# Tuning a minibinder against a Nakamurella three-helix bundle protein

Target sequence: MQNVDATAHEAREIDEVMARLRERFPTVGAERIRGVVEEEHRAFDGRPIRDFVPVFVERAAIERLRRPAA

Starting binder: SDEEEERRRKIEYIKKLIIMFIKAEELIKELISLIRKELSSGGKDKKKIRQYIEMIIMLIDLRIDLEEEIIEIIEELA

Predicted structure:
Amino acid sequence: MQNVDATAHEAREIDEVMARLRERFPTVGAERIRGVVEEEHRAFDGRPIRDFVPVFVERAAIERLRRPAA
Amino acid sequence: SDEEEERRRKIEYIKKLIIMFIKAEELIKELISLIRKELSSGGKDKKKIRQYIEMIIMLIDLRIDLEEEIIEIIEELA
Repeated sequence: MQNVDATAHEAREIDEVMARLRERFPTVGAERIRGVVEEEHRAFDGRPIRDFVPVFVERAAIERLRRPAA
Repeated sequence: SDEEEERRRKIEYIKKLIIMFIKAEELIKELISLIRKELSSGGKDKKKIRQYIEMIIMLIDLRIDLEEEIIEIIEELA
């Protein structure tokens, strides 16, 4: 029996966010994308309502990744 | 036809956006209720209240983006 819980589901959605961002920002390294996404995801640690966390993480990551490094 | 299939996909996408919009509204109402409950018990946990307000603001921003996208797709269907 497959054990599906909210934490595992959320983690899979975060992986999908990273995959989408790699396609959207092909000139940005995978390590930077992972770092940004994980940092934004940690900002939601302990928050009681999780329904849109991956959506909020993706929106925040897009804003950070659109800015040029220089 | 390909045109009918594309129209059907846009309609299904709009349905998904509307579901998200409604859920965001429900969560905003829940967060307001949690704030009222905390205030009724003395309002001493100001950090918890701030966190609820911050989440409400994020949900409001999301609803605005959803509304704008829904309107754009509806205009494309016209």

The target is a three-helix bundle dimerization domain-containing protein from Nakamurella sp. The site combines a loop, running through Arg47, Pro48, Ile49, Asp51 and Phe52, with nearby helical residues, including Phe44, Phe56 and Arg59. The 78-residue binder meets it with two helices.

All structures and binding effects here are computed, and however believable they look, none has been measured. Each candidate carries one substitution and is compared with the template, the best design up to that point.

## E25L

What does a leucine do in place of the binder's Glu25, a helix 1 residue with no steady target contact? Predicted binding is weaker, and the candidate has no reliable docked position. The contacts don't explain this, and Glu25 stays.

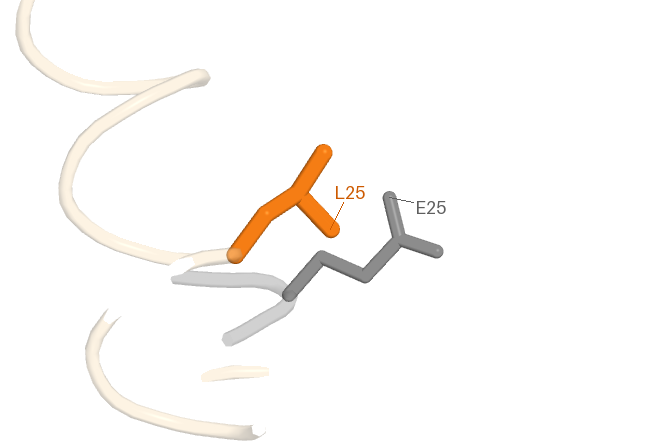
E25L, with no target residue near enough to draw; close-ups show the old side chain in gray, the new in orange and target residues in blue. In every panel, a dashed line is a polar contact in that particular model; a bond that most other predictions lack is treated as absent in the text.

## Q51M

The binder's Gln51, on helix 2, also lacks a steady partner. How does methionine compare? The modelled interface improves, and this candidate becomes the template.

Met51 packs against the target's Arg47 and Pro48, and the binder's Met55 gains contact with Pro48 too. A flexible, nonpolar chain probably suits the proline ring and the hydrocarbon stretch of the arginine.

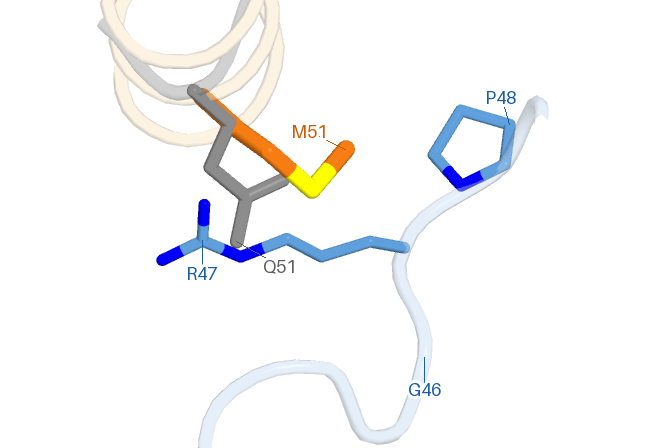
Q51M beside the target's Gly46, Arg47 and Pro48.

## K23H

On binder helix 1, Lys23 lies against the target's Asp51 and Phe52 and forms a salt bridge with the aspartate. What happens with histidine there? Predicted binding is about the same, so Lys23 remains.

His23 touches both residues and hydrogen-bonds to Asp51. One polar interaction seems to stand in for the other.

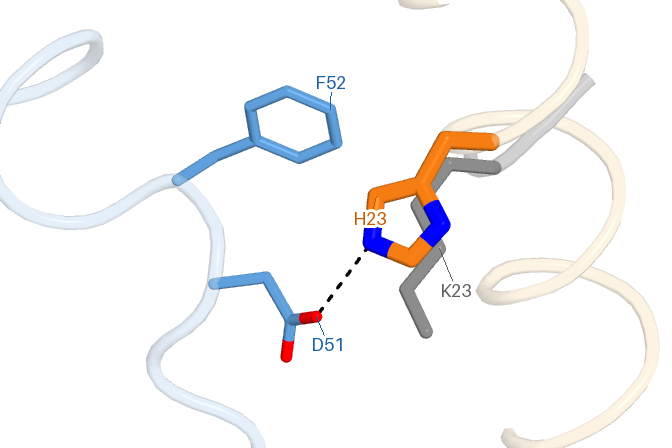
K23H with the target's Asp51 and Phe52.

## M20V

Met20, on binder helix 1, rests on the target's Phe52. How does the shorter valine fare? It makes a far poorer predicted binder, and the template is unchanged.

The model cannot place this candidate with confidence. Valine branches close to the backbone, so it may fit badly here or fall short of the ring, and it is also less favorable in a helix.

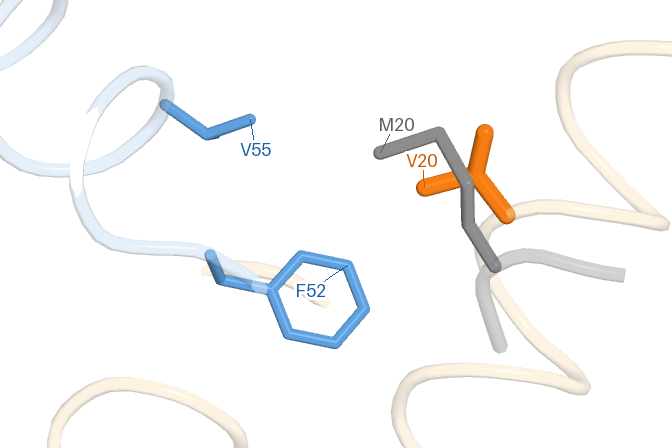
M20V near the target's Phe52 and Val55.

## A24K

One helical turn along, the binder's Ala24 just grazes the target's Phe52. What if it becomes lysine? The substitution is predicted to destabilize the complex severely and is dropped.

No dependable binding geometry emerges. A long, charged side chain probably crowds the aromatic ring where alanine needs little room.

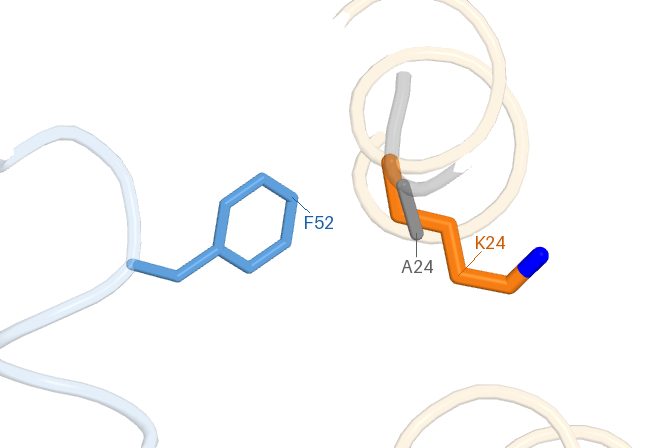
A24K next to the target's Phe52.

## M51F

The binder's Met51 sits against the target's Arg47 and Pro48. What does phenylalanine make of that surface? The modelled interface deteriorates sharply, so methionine stays.

The candidate's placement is uncertain, but being hydrophobic is evidently not enough. Methionine and the original glutamine are both slim and flexible, whereas a rigid ring may be unable to settle against the loop.

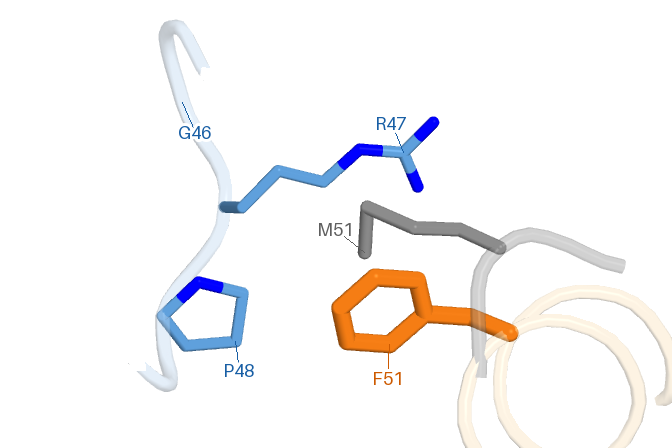
M51F alongside the target's Gly46, Arg47 and Pro48.

## L27N

Leu27, on binder helix 1, packs against the target's Ile49, Asp51 and Phe52. What comes of swapping it for asparagine? Predicted binding is much stronger, and the candidate takes over as template.

Asn27 keeps contact with Ile49 and Phe52 and adds a hydrogen bond to Asp51. Elsewhere on the binder, Leu34 reaches Ile49, while Lys23 loses its salt bridge. The likely benefit is that the target's carboxylate now has a hydrogen-bond donor beside it in place of a greasy side chain.

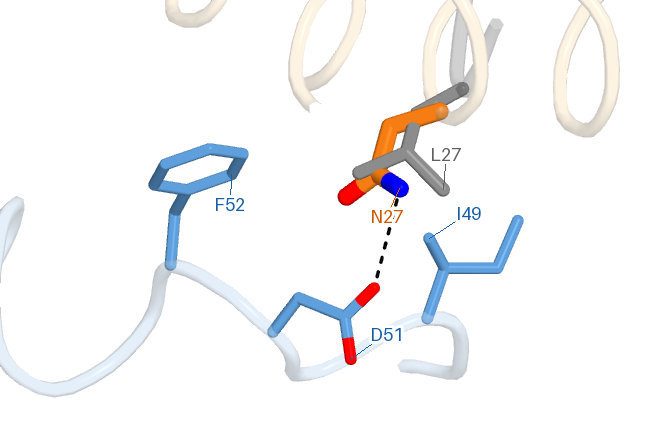
L27N among the target's Ile49, Asp51 and Phe52.

## D61Y

Does it matter if the binder's Asp61, on helix 2 and only brushing the target's Arg59, becomes tyrosine? The modelled interface is about as good as before, and Asp61 is retained.

Tyr61 finds no steady partner. The binder's Leu34 picks up the target's Pro48 while its Leu62 loses the target's Val55, shifts that may offset each other.

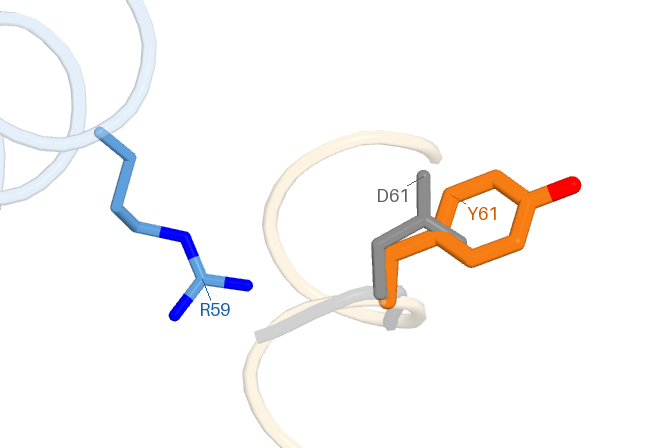
D61Y near the target's Arg59.

## M20Q

Back at the binder's Met20, which leans on the target's Phe52, what does glutamine do? Predicted binding hardly moves, and the template keeps methionine.

Gln20 only skims Phe52, and the binder's Asn27 loses its hydrogen bond to the target's Asp51, with no evident net cost. Since glutamine is tolerated and valine is not, a long side chain unbranched near the backbone may matter more here than hydrophobicity.

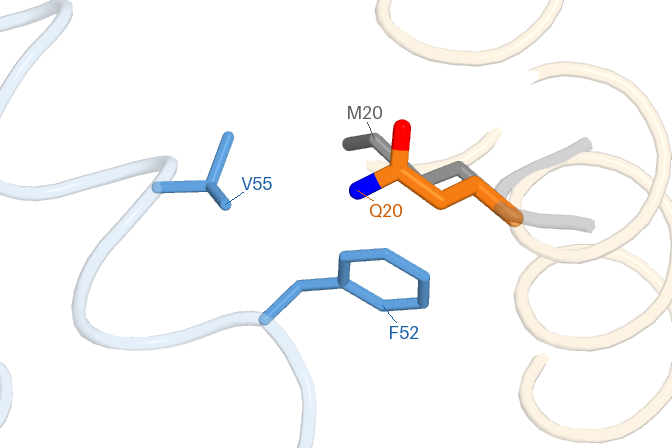
M20Q with the target's Phe52 and Val55.

## L59K

Leu59, on binder helix 2, contacts the target's Phe52 and Phe56. How does lysine behave between them? This is a much poorer predicted binder, and it is set aside.

The prediction yields no trustworthy arrangement of the two proteins. Burying a charge against these rings, with the leucine's packing gone, is the probable cost.

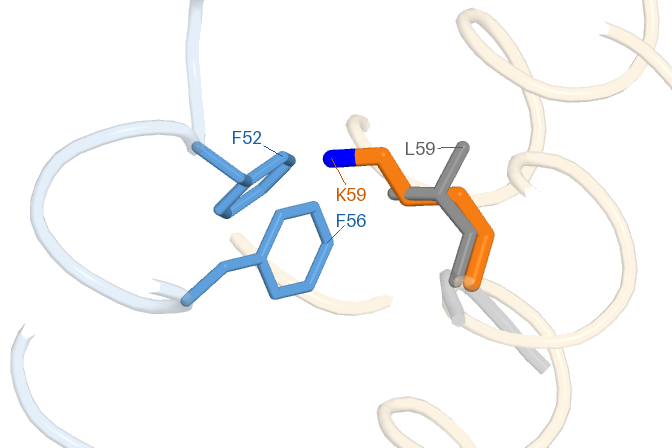
L59K overlaid on the template's pose, with the target's Phe52 and Phe56.

## L31Y

The binder's Leu31, on helix 1, touches the target's Ile49. What changes with tyrosine? The substitution is predicted to stabilize the complex and joins the template.

Tyr31 packs on both Pro48 and Ile49 and hydrogen-bonds to the Ile49 backbone. The binder's Leu34 also gains Pro48, while its Met55 trades Pro48 for the target's Phe44 and Phe56. Tyrosine seems well matched to a loop that offers both nonpolar side chains for the ring and an accessible backbone for the hydroxyl.

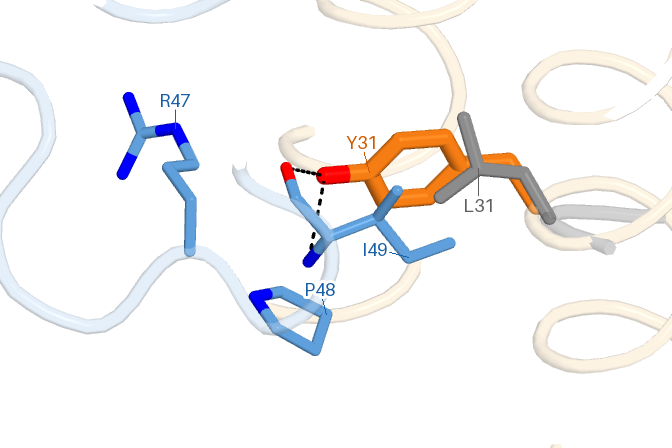
L31Y beside the target's Arg47, Pro48 and Ile49.

## E4L

Near the start of binder helix 1, Glu4 makes no lasting contact with the target. Does leucine alter anything? Predicted binding is essentially unchanged, so Glu4 stays. Leu4 has no partner either, presumably because it lies too far from the site.

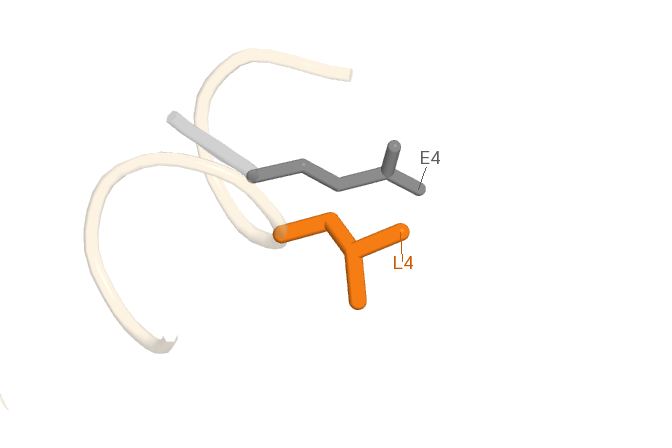
E4L, with no target residue within drawing range.

## L62S

Leu62, on binder helix 2, packs against the target's Phe52, Val55 and Phe56. What is the effect of serine? The modelled interface deteriorates, and leucine is kept.

Ser62 still touches Phe52 and makes a hydrogen bond to the target's Arg59, but loses Val55 and Phe56. The binder's Asn27 also slips off Phe52. The new bond apparently cannot repay the lost nonpolar packing.

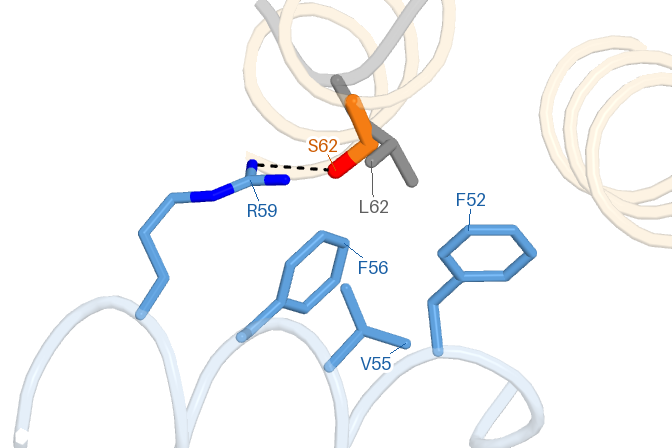
L62S with the target's Phe52, Val55, Phe56 and Arg59.

## A24S

In the current template, the binder's Ala24 packs against the target's Phe52. How does serine do there? It gives a comparable predicted binder and is not carried forward.

Ser24 keeps that contact, while the binder's Met20 and Leu62 gain the target's Val55 and Arg59, respectively. Set beside the lysine result, this suggests that the position needs a small residue and can accept some polarity.

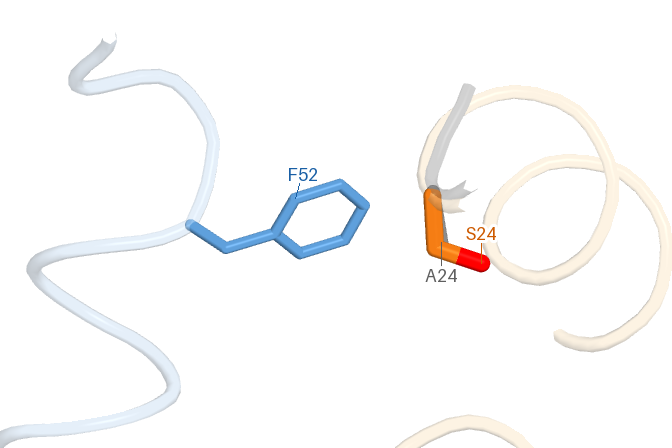
A24S next to the target's Phe52.

## E30Q

Glu30, on binder helix 1, lies against the target's Ile49. What follows when glutamine removes its charge? The modelled interface holds level, and Glu30 remains.

Gln30 packs on Ile49 as well, so the contact probably depends on the shape the two side chains share.

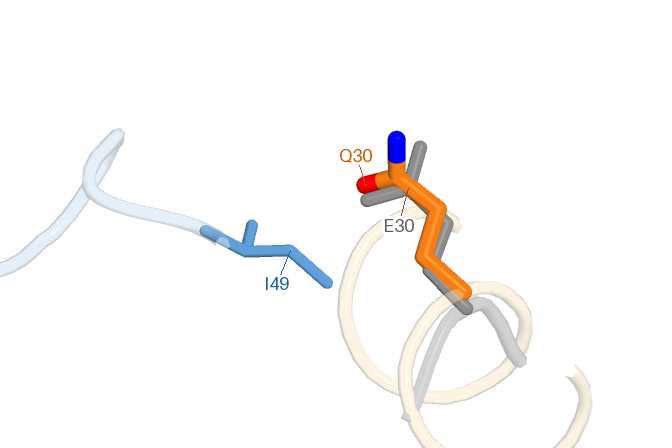
E30Q beside the target's Ile49.

## G42S

The binder's Gly42 sits in the loop between its helices, without steady target contact. Does serine make a difference? Predicted binding stays much as it was, and the template stands. Ser42 doesn't engage the target either, and the loop appears to tolerate the small side chain.

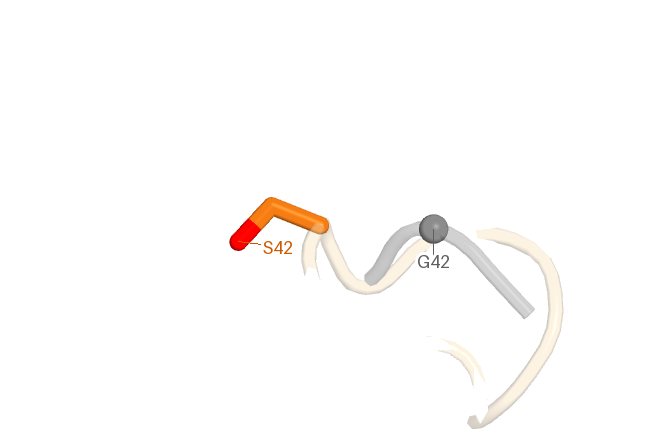
G42S with the template overlaid on the candidate's pose and no target residue close enough to show.

## The resulting design

The best design combines Q51M, L27N and L31Y. It is a far better predicted binder than the starting sequence, and its interface is modelled with confidence.

Final binder: SDEEEERRRKIEYIKKLIIMFIKAEENIKEYISLIRKELSSGGKDKKKIRMYIEMIIMLIDLRIDLEEEIIEIIEELA

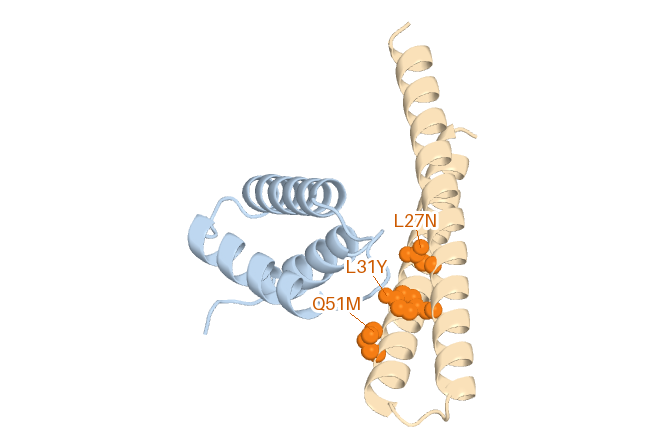
The whole complex, with the target in pale blue, the binder in pale orange and the side chains changed from the start as orange spheres.

## What this target wants

The predictions favor nonpolar packing on the target's hydrophobic patch. The binder's Leu59 and Leu62 cover Phe52 and Phe56, while its Met55 and Met58 meet Phe44 and Phe56, although those methionines were never varied. Around the target's Phe52, binder position 20 does best with a long, flexible side chain and position 24 with a small one.

Along the target's loop, the predictions favor closely matched partners: asparagine at binder position 27 to hydrogen-bond with Asp51, tyrosine at 31 to cover Pro48 and Ile49 and bond to the backbone, and methionine at 51 to lie along Arg47 and Pro48. Binder positions 23, 30 and 61 accept the alternatives tried. The binder's Asp65 forms a salt bridge with the target's Arg59, but its contribution is untested.

The substitutions to avoid, on these predictions, are lysine at binder positions 24 or 59, valine at 20, phenylalanine at 51 and serine at 62. Leucine at 25 is also disfavored, so even a position without steady target contact is not always free to change.